The binder covered a mostly helical surface of its target, a bacterial DUF3791 domain-containing protein, along with a stretch of loop near the target's N-terminus. No binding was measured; every structure and outcome here was computed.

Target sequence: MVKKLKLPEGEGGMTKTDRNILEYIVVCISEFAVRYGMHMKDAYIYLKQYKGIEFLKEFYDVEHTLSFDDVLDDLYAICRKNGGAA

Starting minibinder, 94 residues: SPIEAAAKFLIKLIKEAKNGNELFAVFIMADIFFDMQEESSDEEDVKKVSKELILALKKRFEKIAKSDDDDDDDDDFDYDELEDALNEKLKSLQ

Computed backbone of the complex, before any changes:
Amino acid sequence: MVKKLKLPEGEGGMTKTDRNILEYIVVCISEFAVRYGMHMKDAYIYLKQYKGIEFLKEFYDVEHTLSFDDVLDDLYAICRKNGGAA
Amino acid sequence: SPIEAAAKFLIKLIKEAKNGNELFAVFIMADIFFDMQEESSDEEDVKKVSKELILALKKRFEKIAKSDDDDDDDDDFDYDELEDALNEKLKSLQ
Repeated sequence: MVKKLKLPEGEGGMTKTDRNILEYIVVCISEFAVRYGMHMKDAYIYLKQYKGIEFLKEFYDVEHTLSFDDVLDDLYAICRKNGGAA
Repeated sequence: SPIEAAAKFLIKLIKEAKNGNELFAVFIMADIFFDMQEESSDEEDVKKVSKELILALKKRFEKIAKSDDDDDDDDDFDYDELEDALNEKLKSLQ
């Protein structure tokens, strides 16, 4: 399990919202990797290639309120819709 | 610049990373953050900062790869795949 990175608040150059989104996406990749039995690198490459990362960025406001089971179901569905095999 | 300030923050996270999984998480954050910044008109600054970050990641990777400091998320980490990802990204910034 990847340990969650702690991001300090108020750092210049990166908004609090940007940091929250990035932290969330890293956790989603980690959880996706665990659910599908893959290395985190492979999960990131897969999710990036098949629009999973774009989906999380675009729909962050809704997705971060859901359980990870629901989020991973959404990621799986989006990637399959965009050509993914996993 | 805001990009340089963000890079200093990410370099701090690189230095604090204790294993391959943490280091890869910082790589992912940097990769996504700079994709978000590509709308910037200052392409030269983004490339300069990205190269600096990738080199810092490679340096930290070498220290971690030589360490036997185990924790619960480093059991089957493929350091060769991380090294390849870092080298590929660095080449893309040339």

At the start, the binder's helix 1 lay against that loop, around the target's Met14. Helix 2 crossed the target's Leu22, Val26 and Tyr44, and helix 4 reached its Lys41. Each step swapped binder residues in the running best, initially this design.

## Step 1: Helices 1, 2 and 4

Following Ala6 to Thr, Asp35 to Val, Glu81 to Leu and Leu82 to Trp, predicted binding was worse than for the starting design, which was kept. Ala6 had touched the target's Met14, Asp35 had paired with its Lys48, and Glu81 had rested on its Lys41. Removing two acids near lysines may have hurt, but the variant could not be placed reliably, so the cause stayed unclear.

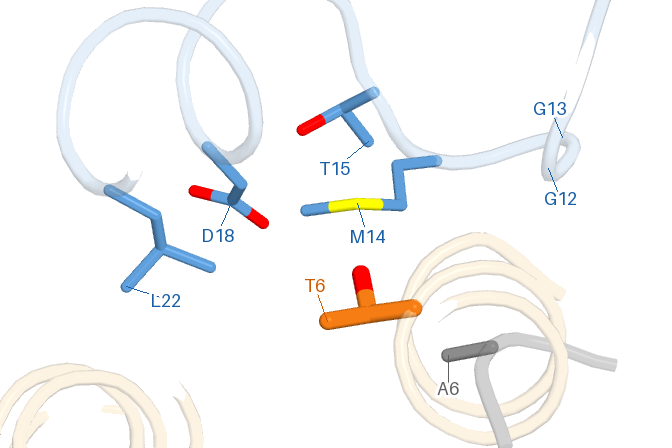
Ala6 to Thr near the target's Gly13 and Met14, with the old side chain gray, the new one orange and target residues blue. These views use one predicted model apiece and draw its polar contacts as dashes; a bond that most other predictions lack is treated as absent in the text.

## Step 2: Position 9

With Phe9 to Glu in helix 1, the predicted interaction was favoured, making this the running best. Phe9 had lain against the target's Leu7, Pro8 and Met14; glutamate kept only Pro8. However, the binder's Leu13 and Met29 reached the target's Leu7 and Leu5, and Glu81 formed a salt bridge with its Lys41. Removing the ring perhaps let neighbouring surfaces settle together.

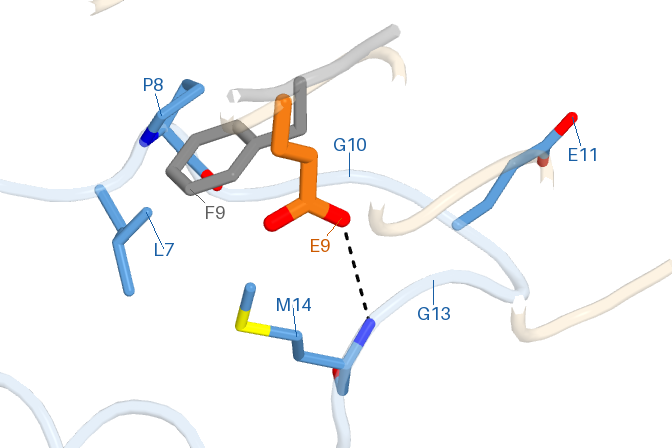
Phe9 to Glu beside the target's Leu7, Pro8 and Met14.

## Step 3: Position 67

Ser67 to Ala was likely neutral for binding and was not kept. Neither side chain made lasting contact with the target from this spot in helix 3.

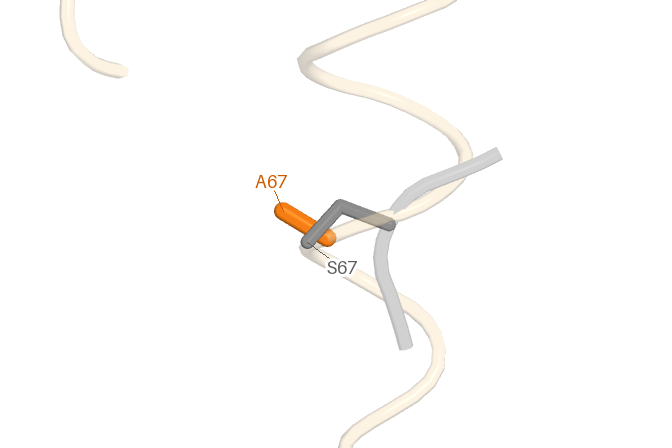
Ser67 to Ala, with no target residue close enough to draw.

## Step 4: Position 29

The modelled interface with Met29 to Tyr was far worse, so methionine stayed. In helix 2, it had touched the target's Leu5, Leu7, Glu23 and Val26. Tyrosine traded Glu23 for Leu22 and hydrogen-bonded to the Leu5 backbone, but the binder's Leu13, Ile28 and Ile32 each lost a hydrophobic contact. The rigid ring probably disturbed the packing around it.

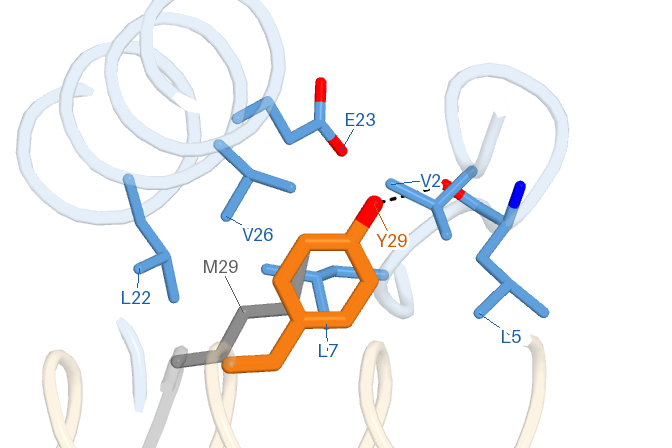
Met29 to Tyr among the target's Leu5, Leu7, Leu22, Glu23 and Val26.

## Step 5: Positions 6, 25, 29 and 85

As for Ala6 to Gly, Ala25 to Lys, Met29 to Lys and Ala85 to Met, the binder ended up with better predicted binding, and all four were carried forward. Gly6 only grazed the target's Gly13 and Met14, while the binder's Ala5 and Glu9 settled onto them. Lys25 lay on the target's Val26 and Met40, which alanine had merely brushed. Lys29 left the target's Leu5 and Leu7 and spanned Leu22, Glu23 and Val26, and Met85 newly reached its Lys41.

Lysine plausibly suited helix 2 because its carbon chain can cover hydrophobic residues while its charged tip stays exposed or approaches an acid. No single swap could be credited.

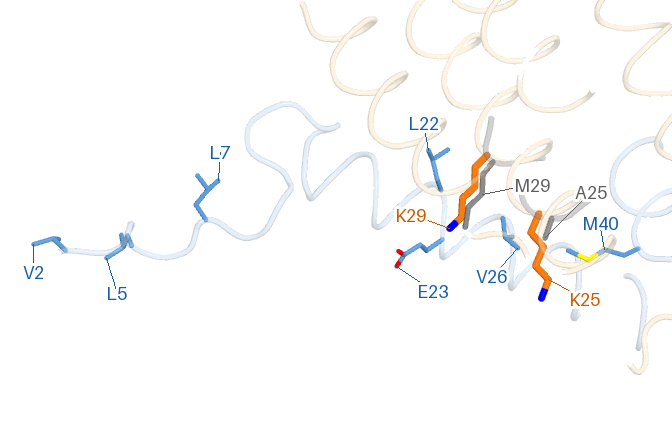
Met29 to Lys and Ala25 to Lys near the target's Leu22, Glu23, Val26 and Met40.

## Step 6: Positions 5, 6 and 36

For Ala5 to Leu, Gly6 to His and Met36 to Asp, the prediction was weakened binding, and the running best stood. Leu5 touched the target's Gly12 instead of Gly13, and His6 met its Met14. Asp36, in helix 2, replaced packing on the target's Asp18 and Lys57 with a Lys57 salt bridge and a hydrogen bond to its Leu5 backbone. The binder shifted, pulling Leu10 and Phe33 off the target's Met14, a loss the polar gains apparently did not repay.

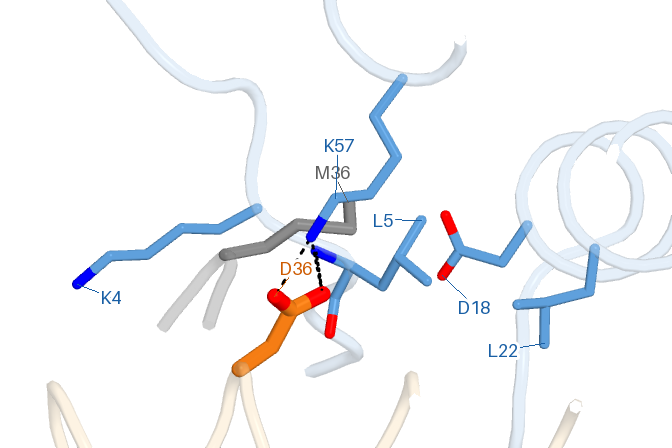
Met36 to Asp near the target's Leu5, Asp18 and Lys57.

## Step 7: Positions 5, 10, 24 and 31

Following Ala5 to Tyr, Leu10 to Phe, Phe24 to Asp and Asp31 to Tyr, the target was predicted to be bound far worse, and the set was dropped. The binder moved, with Tyr5 on the target's Leu7 rather than Gly13 and Phe10 off its Met14. Asp24 lost the old ring's hold on the target's Met40 and Lys41. Tyr31 still touched the target's Tyr44, but without aspartate's hydrogen bond to it or salt bridge to Lys48. Any of these losses could have mattered.

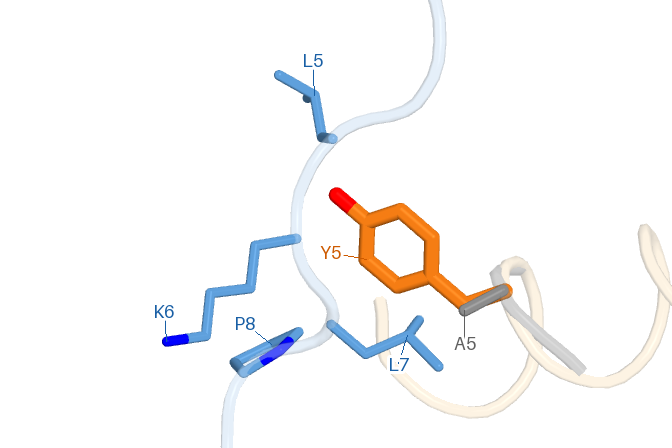
Ala5 to Tyr near the target's Leu5 and Leu7, with the old binder laid onto the new pose.

## Step 8: Position 75

Asp75 to Leu left the modelled interaction essentially unaffected and was not retained. This loop position had no consistent partner on the target, whether charged or hydrophobic.

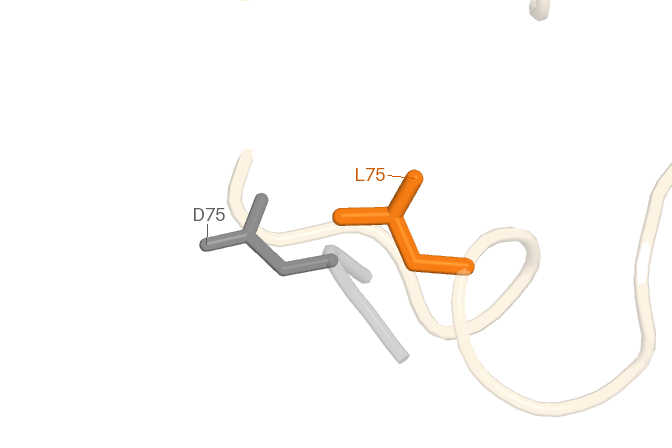
Asp75 to Leu, with the old binder overlaid on the new pose and no target residue near enough to show.

## Step 9: Position 46

Val46 to Ile, in helix 3, was likely neutral too, so valine remained. Neither residue engaged the target. Elsewhere, the binder's Ile28 left the target's Ile29 and its Lys89 moved away from the target's like-charged Lys48, with little net effect.

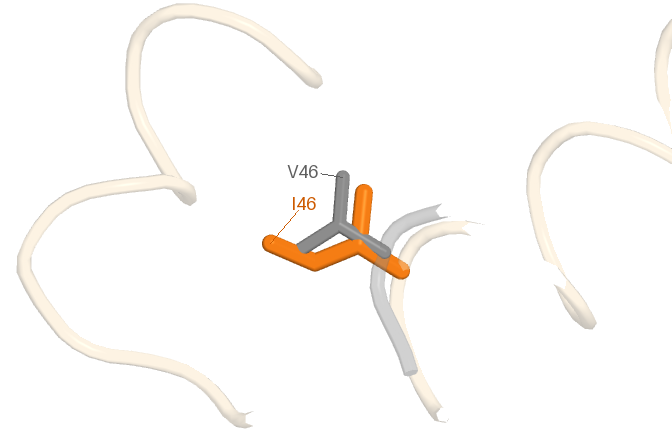
Val46 to Ile, with no target residue within drawing range.

## Step 10: Position 33

The predicted interface with Phe33 to Arg was worse, and the swap was discarded. From helix 2, phenylalanine had bridged the target's Met14 and Leu22; arginine kept only Met14. The binder shifted, and Glu9 lost a hydrogen bond to the target's Met14 backbone. A charged group probably fitted this hydrophobic patch poorly.

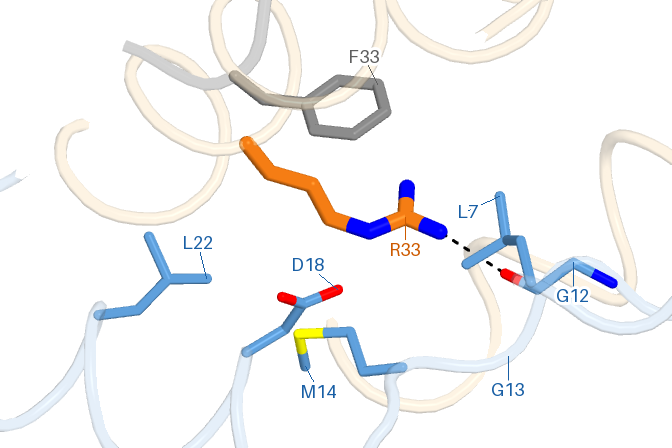
Phe33 to Arg near the target's Met14, Asp18 and Leu22.

## Step 11: Positions 6, 9, 24 and 31

As for Gly6 to Asp, Glu9 to Gln, Phe24 to Met and Asp31 to Asn, predicted binding ended up worse, and none was kept. Glu9 had been hydrogen-bonding to the target's Met14 backbone and pairing with its Arg19. In the shifted complex Asp6 took over both roles, while Gln9 hardly reached Arg19. Met24 held the target's Lys41 but not Met40, and Asn31 lost the bonds to its Tyr44 and Lys48. Amides resemble acids in shape but cannot form salt bridges, which may explain part of the decline.

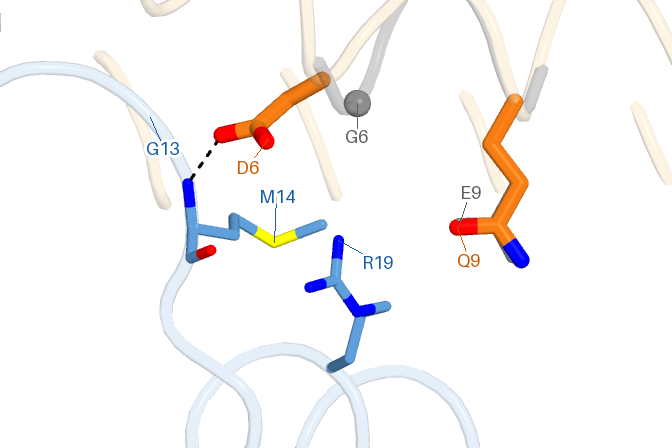
Gly6 to Asp and Glu9 to Gln by the target's Gly13, Met14 and Arg19, with the old binder laid onto the new pose.

## Step 12: Position 5

For Ala5 to Gly in helix 1, the prediction was roughly unchanged binding, and alanine stayed. Its methyl group had rested on the target's Gly13, whereas glycine only skimmed Gly12, Gly13 and Met14. That small contact seemed dispensable.

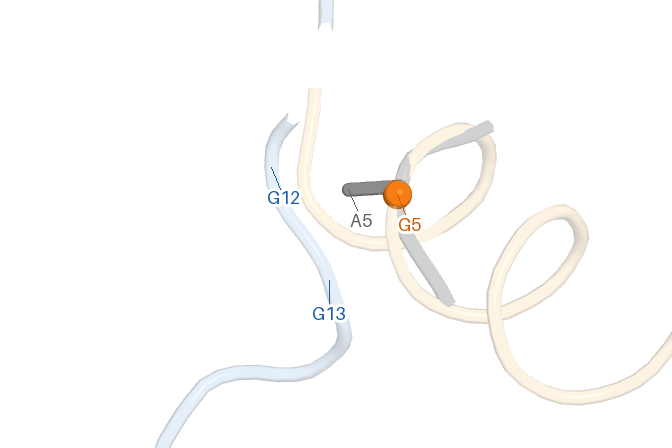
Ala5 to Gly beside the target's Gly12 and Gly13, with the old binder overlaid on the new pose.

## Step 13: Position 5 again

Following Ala5 to Val, predicted binding was worse than for the running best, which stood. Valine still touched the target's Gly13, though the binder's Met36 lost the target's Lys57. These contacts explained little. A branched side chain may have crowded the loop or suited the helix less well, and the bulkier leucine and tyrosine had also appeared in poorer variants.

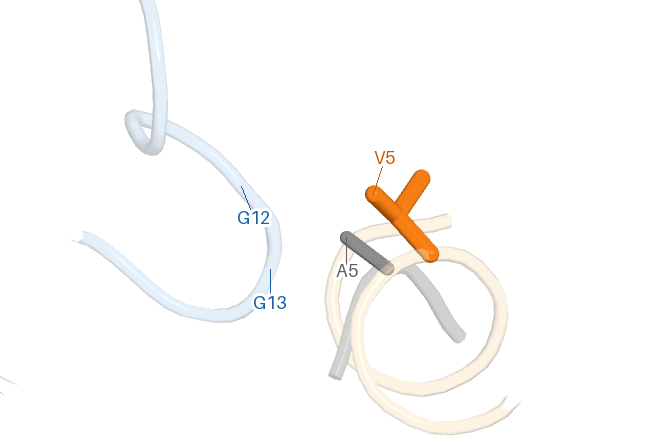
Ala5 to Val beside the target's Gly12 and Gly13.

## Step 14: Positions 28, 29 and 77

With Ile28 to Glu, Lys29 to Leu and Phe77 to Tyr, the modelled interaction was strongly disfavoured, and all three were dropped. Glu28 kept the target's Tyr44 but lost its Ile29. Leu29 gave up the target's Glu23 and reached its Leu5 and Leu7, while Tyr77, in a loop, grazed its Lys41. The binder shifted, taking Glu9 and Leu10 off the target's Met14 and Ile32 off its Tyr44. Placing an acid in hydrophobic surroundings at position 28 was one plausible cause.

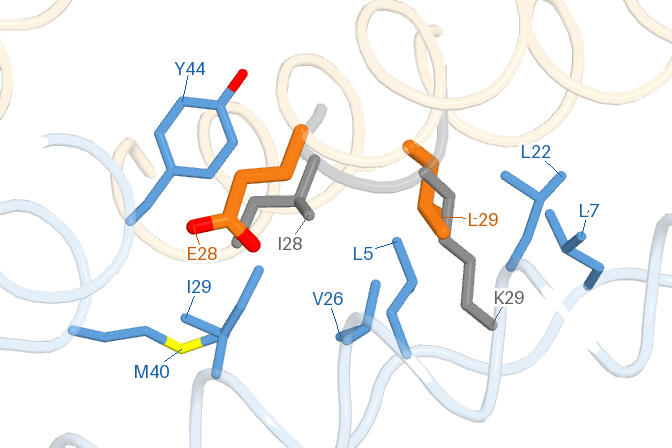
Lys29 to Leu and Ile28 to Glu near the target's Leu22, Val26, Ile29 and Tyr44.

## Step 15: Positions 6, 25, 36 and 85

Together, Gly6 to Val, Lys25 to Val, Met36 to Ile and Met85 to Gln were likely very detrimental to binding and were not adopted. Val6 only brushed the target's Glu11 and Gly12, and the shorter Val25 lost its Val26 and scarcely reached Met40. Ile36 exchanged the target's Lys57 for Leu22, and Gln85 moved from its Lys41 to Ile45. As the binder shifted, Glu9 let go of the target's Met14. The branched replacements may have fitted poorly, though none was tested alone.

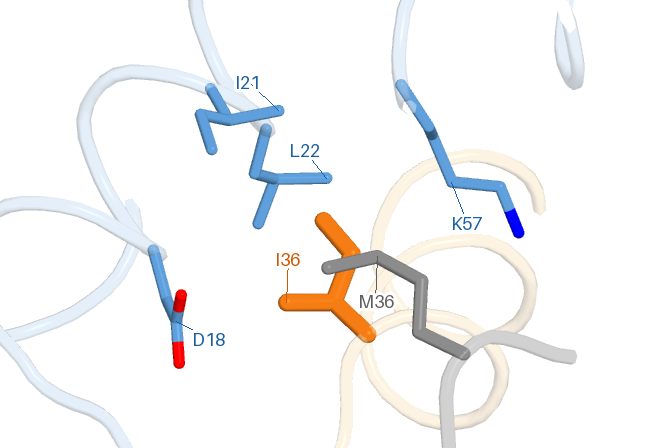
Met36 to Ile near the target's Asp18, Leu22 and Lys57.

## Step 16: Position 9 again

The modelled interface with Glu9 to Arg was worse, so glutamate stayed. The swap removed the contacts with the target's Met14 and replaced the salt bridge to its Arg19 with two neighbouring positive charges. Repulsion probably contributed to the binder's shift, in which Lys29 also lost the target's Leu22.

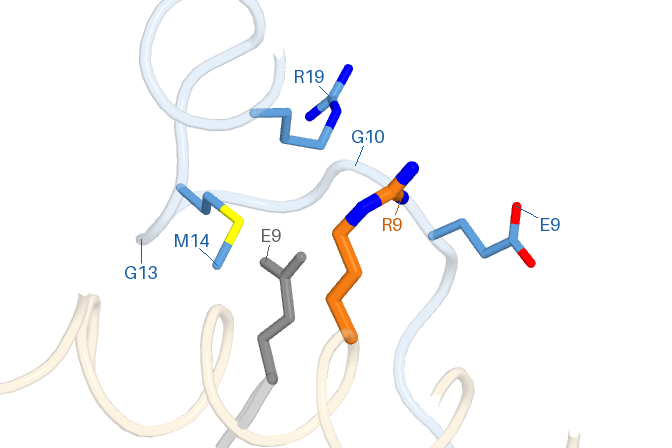
Glu9 to Arg near the target's Met14 and Arg19.

## Step 17: Position 78

As for Asp78 to Thr, predicted binding ended up about as before, and the running best was unchanged. This loop aspartate had only grazed the target's Lys41, so little was lost when threonine made no lasting contact.

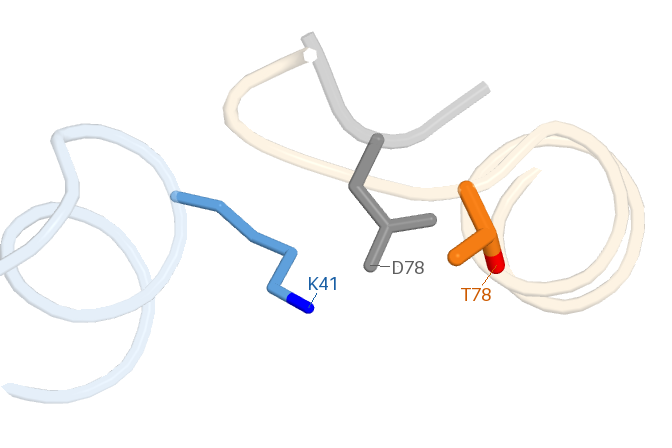
Asp78 to Thr near the target's Lys41.

## Step 18: Positions 3, 77 and 81

For Ile3 to Val, Phe77 to Ile and Glu81 to Asp, the prediction was improved binding, and all three were kept. Positions 3 and 77 had no consistent target contact before or after. In helix 4, Glu81 had lain on the target's Lys41 but close to its like-charged Asp42. The shorter Asp81 formed a salt bridge with Lys41 without that repulsion, and the binder's Met85 gained the target's Tyr44. Better charge placement was a plausible explanation, although the swaps were not separated.

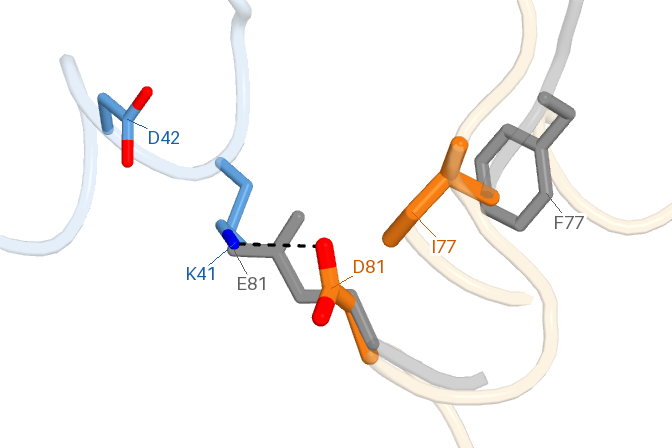
Glu81 to Asp and Phe77 to Ile, with the target's Lys41 and Asp42.

## What the target wants

The best design combined steps 2, 5 and 18. It had a confidently modelled interface and far better predicted binding than the start.

Final sequence: SPVEAGAKELIKLIKEAKNGNELFKVFIKADIFFDMQEESSDEEDVKKVSKELILALKKRFEKIAKSDDDDDDDDDIDYDDLEDMLNEKLKSLQ

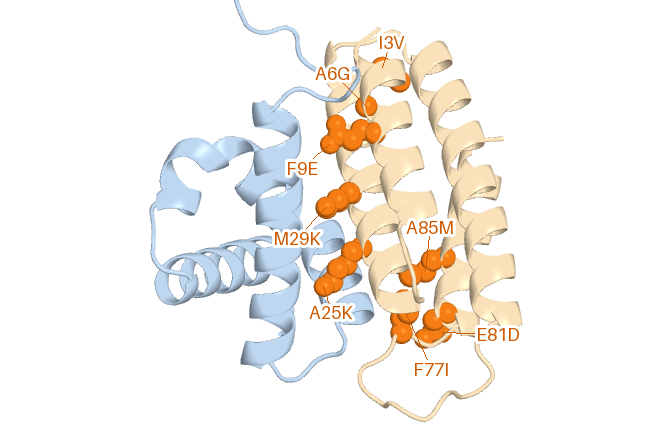
The final complex, with the target pale blue, the binder pale orange and side chains that differ from the start as orange spheres.

The predictions favoured a hydrophobic centre on the binder: Leu10 and Phe33 on the target's Met14, Phe33 and Ile32 on its Leu22, and Phe24, Ile28, Ile32 and Met85 around its Tyr44. Long, flexible side chains at binder positions 25, 29 and 36 covered the target's Val26, Met40 and Asp18.

Around that centre they favoured complementary charges, pairing the binder's Glu9, Lys29, Asp31, Glu39 and Asp81 with the target's Arg19, Glu23, Lys48, Lys57 and Lys41, respectively. Small residues suited binder positions 5 and 6, against the target's glycine-rich loop.

Single swaps argued against valine at binder position 5, tyrosine at 29 and arginine at 9 or 33. Grouped swaps suggested, less firmly, avoiding acids at 24 and 28 and keeping the acid at 31. The swaps at 46, 67, 75 and 78, outside the main interface, made little predicted difference.